# Design review of a minibinder against an Actinomadura beta/gamma crystallin family protein

A tryptophan in a loop marks this site on the target, a beta/gamma crystallin family protein from Actinomadura. The starting design, a 74-residue minibinder, surrounds it with side chains from its second and third helices and makes polar contacts with nearby loops and strands. All structures and binding effects here are computed, and experiments might show something different.

Target sequence: MAKRTWRLMAATALCGAACLTVAPPAQATSCFWEDPGQQGSSRCYDNNVQDFGGQRFPNGHNVQQTASSWRNLNTVWNEVVYSEPNFTGQSQELEDETDGNLNPGINDHLGSFDAA

Starting binder sequence: QNSSSAIYSEKYVQEVVAIVLKMFEDWIKKNGIDKDPKKSFKRFAQDNFRELKNLPNSAMMMAQEEAVRRYSGQ

Folding the sequences together gives this model.
Amino acid sequence: MAKRTWRLMAATALCGAACLTVAPPAQATSCFWEDPGQQGSSRCYDNNVQDFGGQRFPNGHNVQQTASSWRNLNTVWNEVVYSEPNFTGQSQELEDETDGNLNPGINDHLGSFDAA
Amino acid sequence: QNSSSAIYSEKYVQEVVAIVLKMFEDWIKKNGIDKDPKKSFKRFAQDNFRELKNLPNSAMMMAQEEAVRRYSGQ
């Protein structure tokens, strides 16, 4: 029962009780990078983003205008990115537990993303 | 929305996980459970997409992990 205590504590006290005493649960499930192939400055999100306008990478560059690649760490949902805010415009489905580059219509035009 | 960079409280996350697991249990009573519980959880999540899609993804993943643990071997 190598994980019994940890997982039971996560289930009952939120296995999470052991996780909560040391670190919060995984916060980021959808990550974007400025450069292709998950290179350069990056930023990750734990829920949908209705409007990437105003979002900045750690290096200060605009996420919406410079995002080029992604990684979907979500194990529950596929996700969809859109070229415009409010889940409109061109779209690209990001399969769960995969990574890739943004399609040409969305590269440097990352407007929003949502669960699929 | 700035929630994507927000830190959720431990209490809120625990409450979400508990609620989602209860919903999954109720879903299983009506739909049965696959030999691979992860497949059932993903289907449950899609069946309840509107209710679940805006919850913290990390909490959904924690609930999934616990569901898999509880129902593996059933």

Each design makes one mutation in the binder and is compared with the parent sequence, meaning the best one up to that point.

Design 1. The mutation p.Arg70Gly leaves predicted binding about the same and is not kept. Neither the arginine nor the glycine at this position in helix 3 has a lasting contact with the target. The binder shifts its placement, but removing the long, charged side chain has no evident cost.

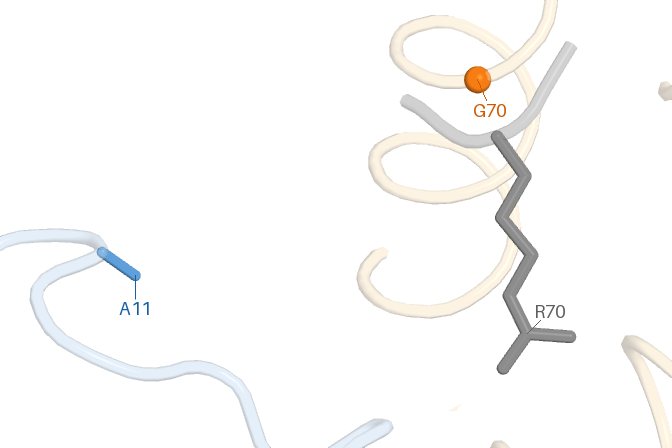
Binder mutation p.Arg70Gly, with the old side chain in gray, the new residue in orange and target Ala11 in blue. Here and below, any dashes link polar atoms that lie close in one sampled model; the text follows the consensus of the predictions, so the two can differ.

Design 2. The mutation p.Ile7Phe is predicted to boost binding greatly, and this design becomes the parent sequence. Ile7, in the binder's N-terminal loop, has no stable hold on the target, whereas the phenylalanine lies against target Gln27, Cys44, Tyr45 and Asp46. Binder Tyr8 also engages: it rests on target Asp46, hydrogen bonds to Asn47 and bonds through its backbone to Gln27. The broad aromatic ring probably reaches a surface that isoleucine cannot, helping to settle its neighbor as well.

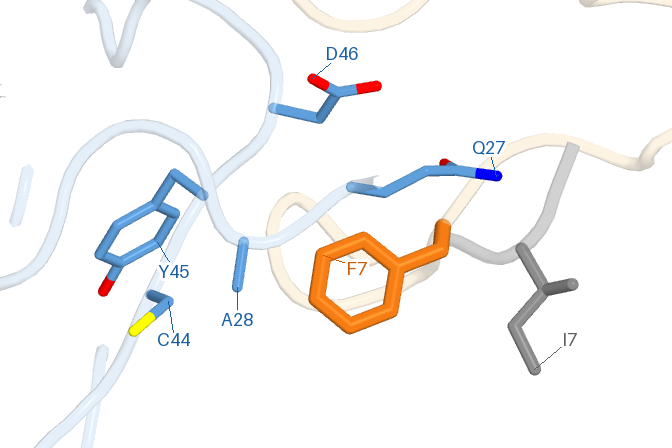
Binder mutation p.Ile7Phe with target Gln27, Ala28, Cys44, Tyr45 and Asp46.

Design 3. With p.Glu66Asp, computed binding is essentially unchanged, so the parent sequence stays. The mutation shortens an acidic side chain in helix 3 while preserving its charge, and neither version engages the target consistently.

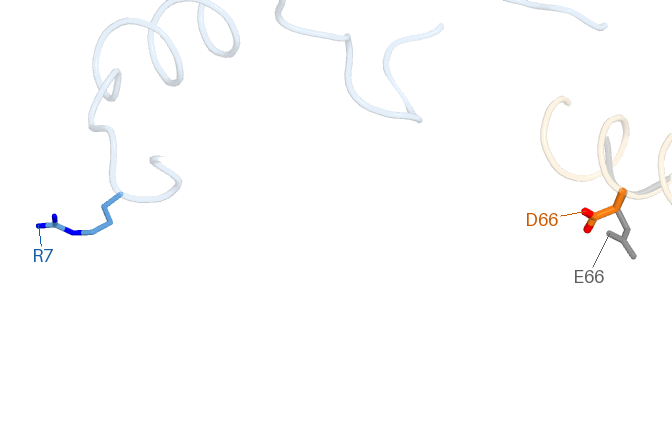
Binder mutation p.Glu66Asp with target Arg7.

Design 4. The mutation p.Phe49Lys is predicted to boost binding and is carried forward. In helix 2, the phenylalanine sits against target Trp77, Ala115 and Ala116. Lysine keeps that packing and adds hydrogen bonds to the backbone of both alanines. Its hydrocarbon stem can plausibly stand in for the ring while its amino group supplies the donor that phenylalanine lacks. The gain comes despite losses elsewhere: the bond from binder Gln46 to the target Ala116 backbone, a backbone bond from binder Asn57 to target Asp46, and the contact of binder Met61 with target Leu73.

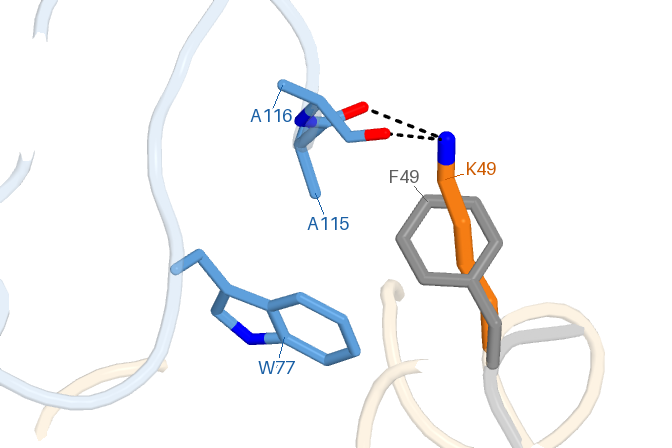
Binder mutation p.Phe49Lys with target Trp77, Ala115 and Ala116.

Design 5. Predicted binding holds steady under p.Lys38Gly, which is not adopted. The lysine in helix 2 forms a salt bridge with target Glu97, and glycine offers no replacement contact. That ion pair appears dispensable, perhaps because water satisfies both charges nearly as well as they satisfy each other.

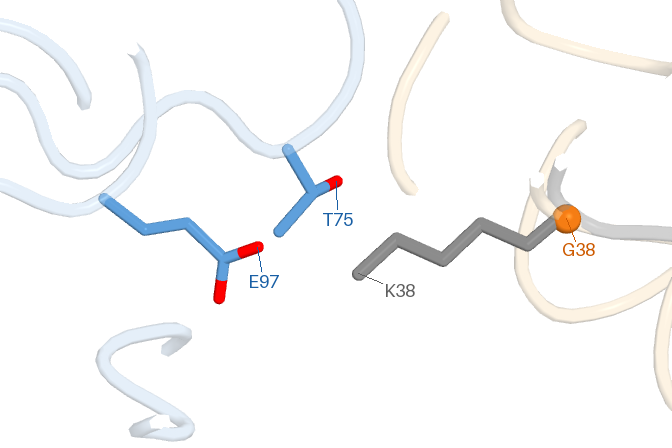
Binder mutation p.Lys38Gly with target Thr75 and Glu97.

Design 6. The mutation p.Arg69Asn makes no appreciable difference to modelled binding, and the parent sequence stands. The arginine in helix 3 only grazes target Ala2, so little seems to be lost when the shorter, neutral asparagine finds no regular partner.

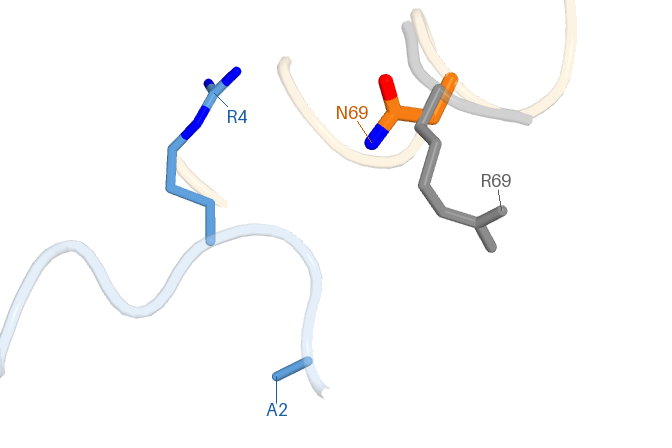
Binder mutation p.Arg69Asn with target Ala2 and Arg4.

Design 7. For p.Asn2Glu, binding is expected to stay about level, and the mutation is left out. The asparagine near the binder's N terminus has no persistent target contact. Glutamate just brushes target Tyr45, and its new negative charge forms no salt bridge across the interface.

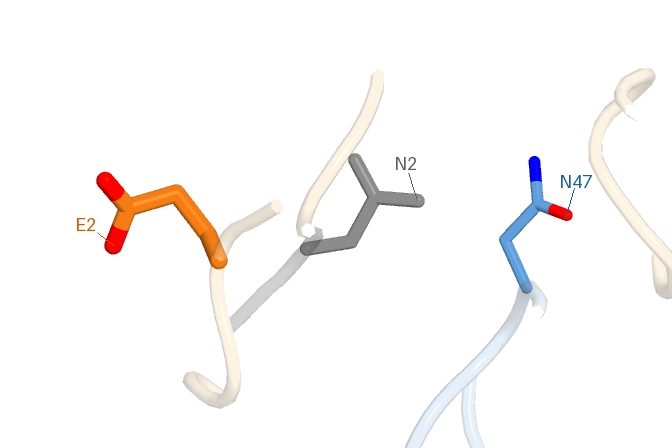
Binder mutation p.Asn2Glu with target Asn47.

Design 8. The mutation p.Pro56Leu is predicted to diminish binding sharply and is discarded. The proline lies in the loop leading into helix 3 and has only glancing contact with target Asp46 and Asn47. With leucine, the binder cannot be placed reliably on the target, so there are no new contacts to interpret. Proline restricts the backbone, and a reasonable inference is that it shapes this turn so that the residues on either side can make their hydrogen bonds.

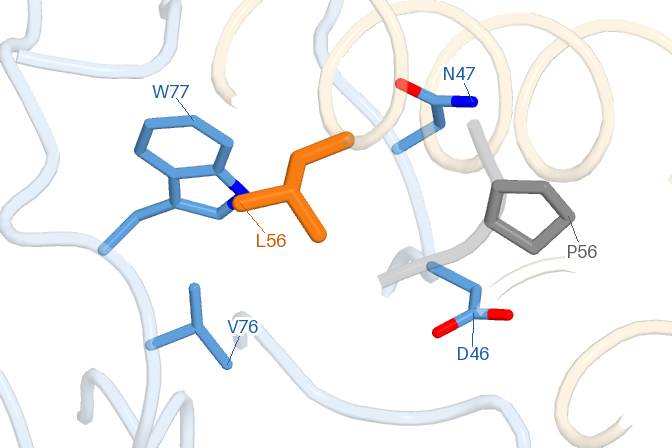
Binder mutation p.Pro56Leu, with the variant overlaid on the parent's pose, and target Asp46, Asn47, Val76 and Trp77.

Design 9. Introducing p.Lys53Arg has little effect on predicted binding, so lysine stays. Both side chains form a salt bridge from the end of helix 2 to target Asp114, although the binder sits differently with arginine. The larger guanidinium group seems to add nothing to the pairing.

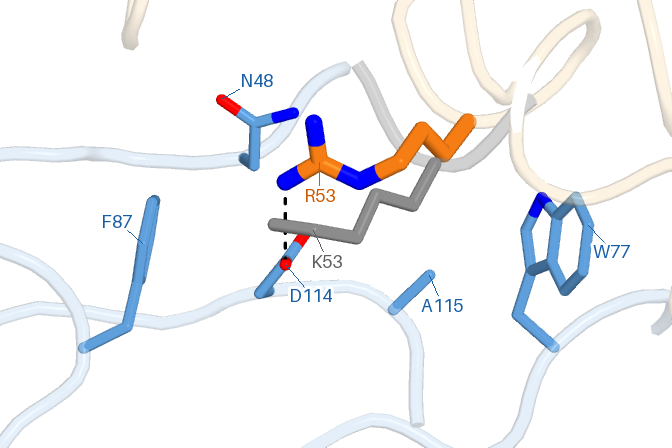
Binder mutation p.Lys53Arg with target Asn48, Trp77, Phe87, Asp114 and Ala115.

Design 10. The charge reversal p.Lys49Glu is predicted to diminish binding and is not kept. Glutamate still touches target Trp77 but gives up the packing and backbone hydrogen bonds at Ala115 and Ala116. Binder Lys53 comes to rest on target Trp77, while binder Leu55 loses its backbone bond to target Asn47. A carboxylate cannot donate hydrogen bonds to backbone carbonyls, and it may also be repelled near target Asp114. Since phenylalanine, lysine and glutamate all reach the tryptophan, their fit to the alanines probably separates them.

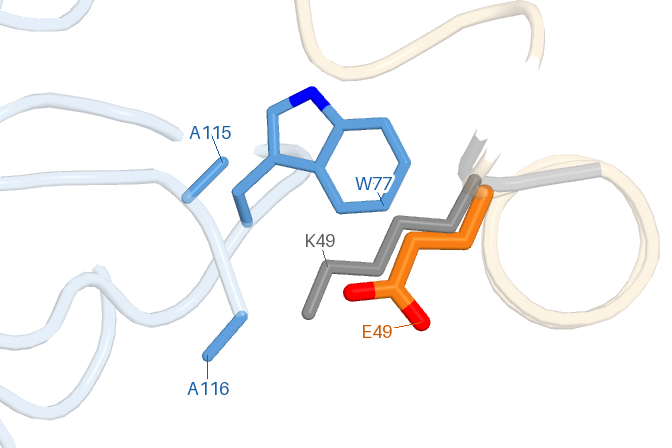
Binder mutation p.Lys49Glu with target Trp77, Ala115 and Ala116.

Design 11. The mutation p.Ala45Tyr is predicted to diminish binding by a wide margin, and alanine is retained. Its methyl group in helix 2 fits against target Trp77. Tyrosine contacts both Val76 and Trp77, but the binder moves: its Lys49 and Leu52 come off the tryptophan, and its Met60 leaves the valine. New contacts, from binder Lys42 to target Val76 and from binder Asn57 to target Thr29 and Asp46, do not compensate. The ring is probably too bulky for this space and pries the surrounding packing apart.

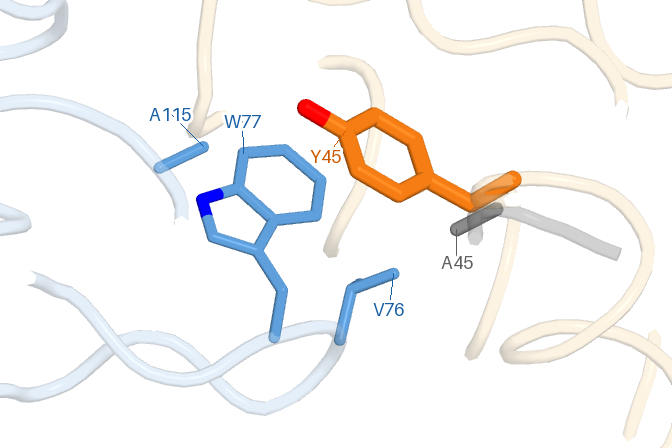
Binder mutation p.Ala45Tyr with target Val76, Trp77 and Ala115.

Design 12. Making p.Gln64Arg is predicted to diminish binding, so the parent sequence stays. The glutamine in helix 3 lies against target Thr75 and Val76 and hydrogen bonds to both the backbone and the side chain of the threonine. Arginine preserves the packing but neither bond, which is the likeliest cause. Binder Phe7 picks up contact with target Cys44, and binder Lys38 loses its salt bridge to target Glu97, though design 5 suggests that this bridge matters little.

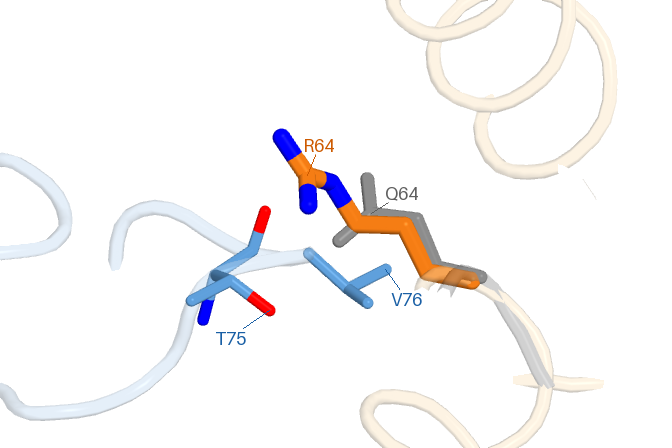
Binder mutation p.Gln64Arg, with the parent overlaid on the new pose, and target Thr75 and Val76.

Design 13. The mutation p.Ser58Gly is predicted to diminish binding severely and is dropped. Early in helix 3, the serine touches target Gln27 and hydrogen bonds to target Asp46 through both its backbone and its hydroxyl. Glycine maintains none of this. The binder shifts, and its Tyr8 lets go of target Gln27 and loses the bond to Asn47. Binder Ser5 instead meets target Ala26 and Asp46, and binder Asn57 bonds to target Thr29. The serine probably anchors this part of the interface, and glycine's flexibility may loosen the helix too.

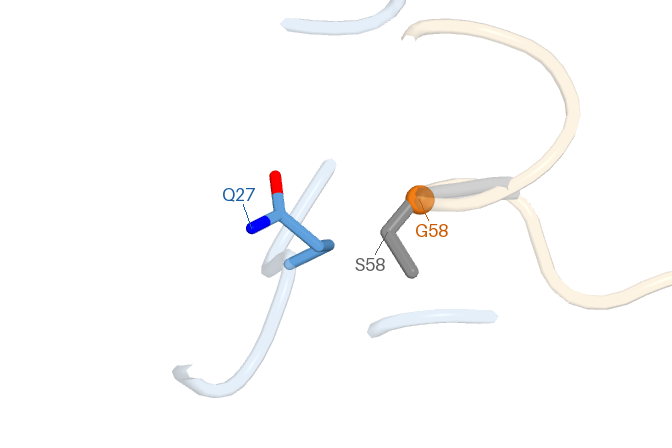
Binder mutation p.Ser58Gly, with the parent overlaid on the new pose, and target Gln27.

Design 14. The mutation p.Asn57Arg is predicted to boost binding and enters the parent sequence. At the start of helix 3, asparagine contacts target Thr29 and Asp46 and shares a backbone-to-backbone hydrogen bond with the latter. Arginine retains these and extends along target Asn47, Asn74 and Trp77, adding a hydrogen bond to Asn47 and a salt bridge with Glu79. The binder repositions, and its Leu55 loses a backbone bond to target Asn47. The longer reach and complementary charge appear to outweigh that loss.

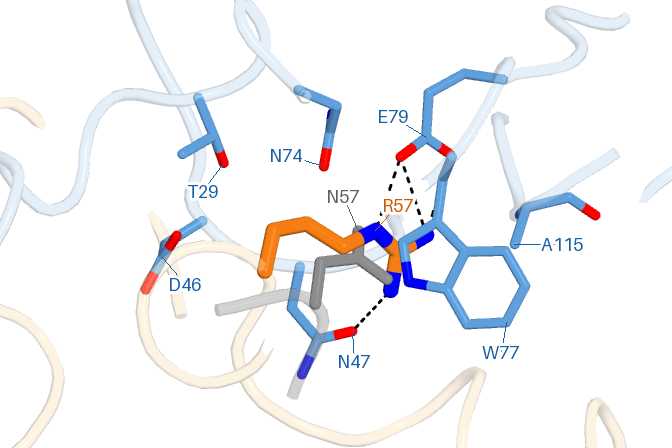
Binder mutation p.Asn57Arg with target Thr29, Asp46, Asn47, Asn74, Trp77 and Glu79.

Design 15. With p.Lys53Asn, predicted binding remains much as it was, and the mutation is not adopted. The salt bridge to target Asp114 becomes a hydrogen bond, and the asparagine's backbone bonds to target Asn48. Binder Arg57 now pairs with Asp114, while binder Met61 loses contact with target Asn74. A positive charge at position 53 thus seems optional here, possibly because the arginine can take over.

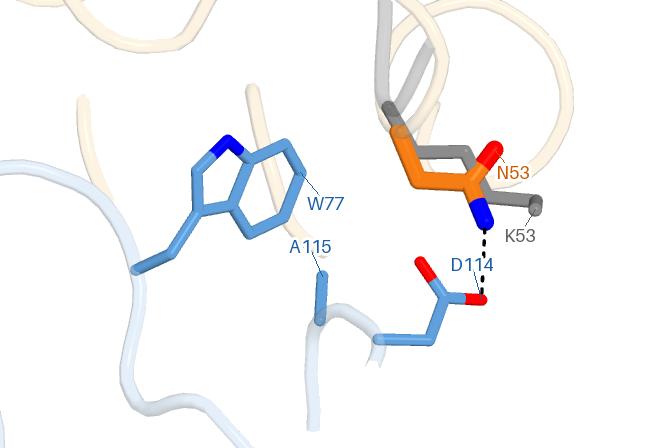
Binder mutation p.Lys53Asn with target Trp77, Asp114 and Ala115.

Design 16. The mutation p.Gln64Lys is roughly neutral for computed binding, so glutamine remains. Lysine keeps the packing against target Thr75 and Val76 and the bond to the Thr75 backbone, but not the bond to its side chain. As the binder shifts, its Arg57 gains a backbone bond to target Asp46 and its Met62 leaves target Pro25. The contrast with arginine in design 12 suggests that the bond to the threonine's backbone is the more useful one, although the two designs have different parent sequences.

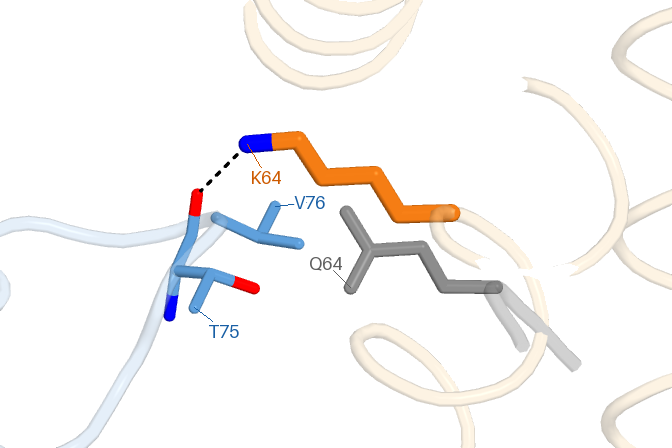
Binder mutation p.Gln64Lys with target Thr75 and Val76.

Design 17. Modelled binding hardly changes with p.Met62Ala, which is not carried forward. The methionine in helix 3 rests against target Pro25, whereas alanine meets Pro24. Binder Met61 takes up the contact with Pro25, and binder Arg69 hydrogen bonds to target Thr21. These rearrangements may make up for the smaller side chain.

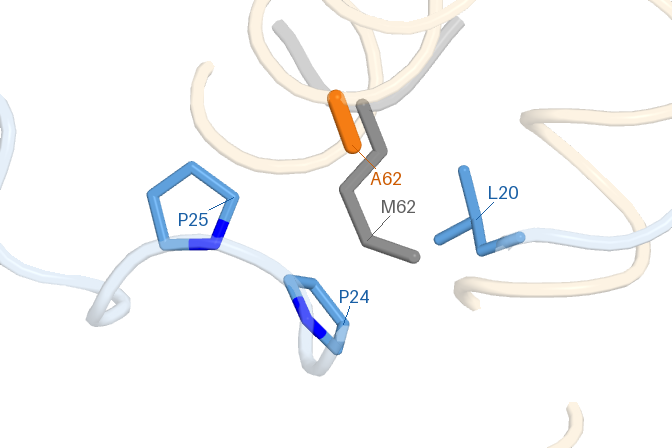
Binder mutation p.Met62Ala with target Leu20, Pro24 and Pro25.

Design 18. The mutation p.Asn54Asp is predicted to leave binding about unchanged, and the parent sequence stands. In the loop between helices 2 and 3, either residue hydrogen bonds to target Asn48 and, through its backbone, to Asn47. Aspartate brings a negative charge close to target Asp114, and binder Met61 gains contact with target Thr75. Any repulsion is apparently small or offset.

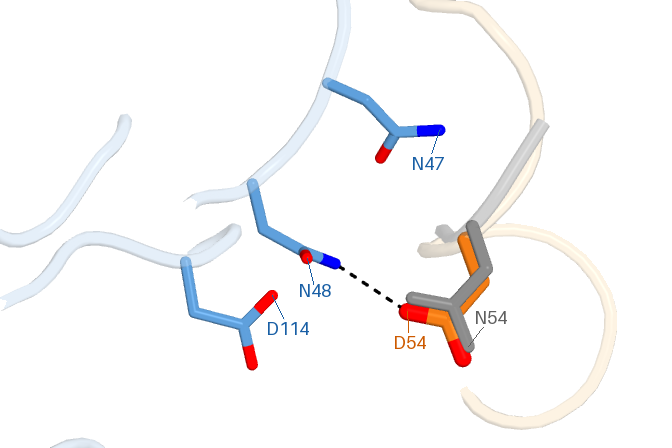
Binder mutation p.Asn54Asp with target Asn47, Asn48 and Asp114.

Design 19. Under p.Val13Ile, expected binding is on a par with the parent sequence, so valine stays. Both residues in helix 1 only skim target Gln27, and the extra carbon creates no new contact.

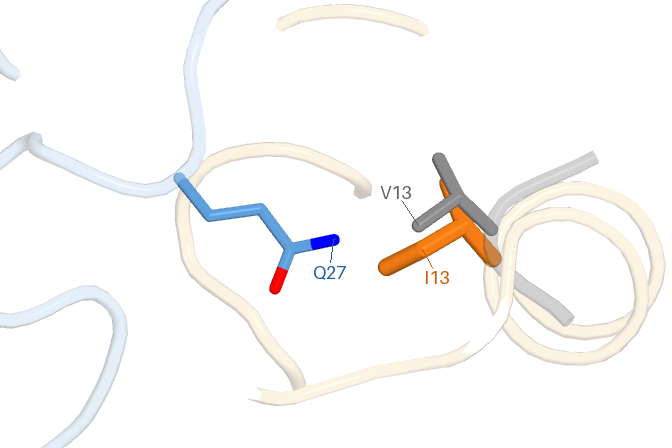
Binder mutation p.Val13Ile with target Gln27.

The best design overall is p.Ile7Phe/p.Phe49Lys/p.Asn57Arg, a combination predicted to boost binding greatly over the starting design, with a confidently modelled interface.

Final binder sequence: QNSSSAFYSEKYVQEVVAIVLKMFEDWIKKNGIDKDPKKSFKRFAQDNKRELKNLPRSAMMMAQEEAVRRYSGQ

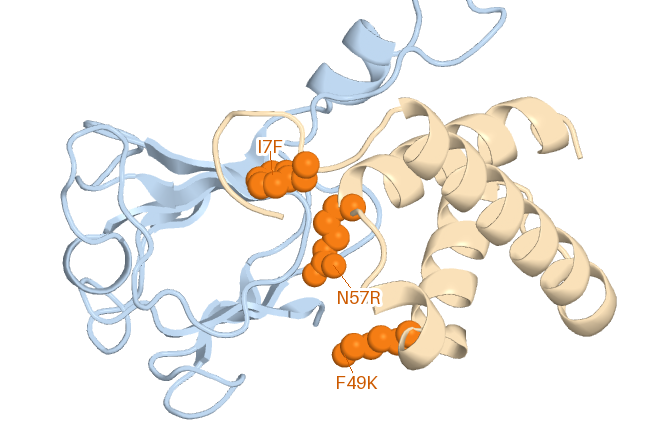
The final complex, with the target in pale blue, the binder in pale orange and the side chains of p.Ile7Phe/p.Phe49Lys/p.Asn57Arg as orange spheres.

The predictions favor close packing around target Val76 and Trp77, supplied by binder Phe41, Ala45, Leu52 and Met60, with a small side chain at position 45. They also favor long, positively charged residues that lie along the tryptophan and end at a polar partner: binder Lys49 at the backbone of target Ala115 and Ala116, and binder Arg57 at target Asn47 and Glu79. Those alanines end the modelled chain, so their surroundings could differ in a longer protein.

Around target Gln27, Asp46 and Asn47, the favored binder has a hydroxyl from Ser58, a turn containing Pro56 and an aromatic residue at position 7. Phe7 is not among the steady contacts of the final complex, while Tyr8 is, so its benefit may be partly indirect. Binder position 64 does best with a donor that reaches the target Thr75 backbone, as glutamine and lysine do.

The predictions argue against bulk at binder position 45, an acid at 49, leucine at 56, glycine at 58 and arginine at 64. They are largely indifferent to the single mutations tried at positions 2, 13, 54, 62, 66, 69 and 70, and to removing the salt bridge made by either Lys38 or Lys53.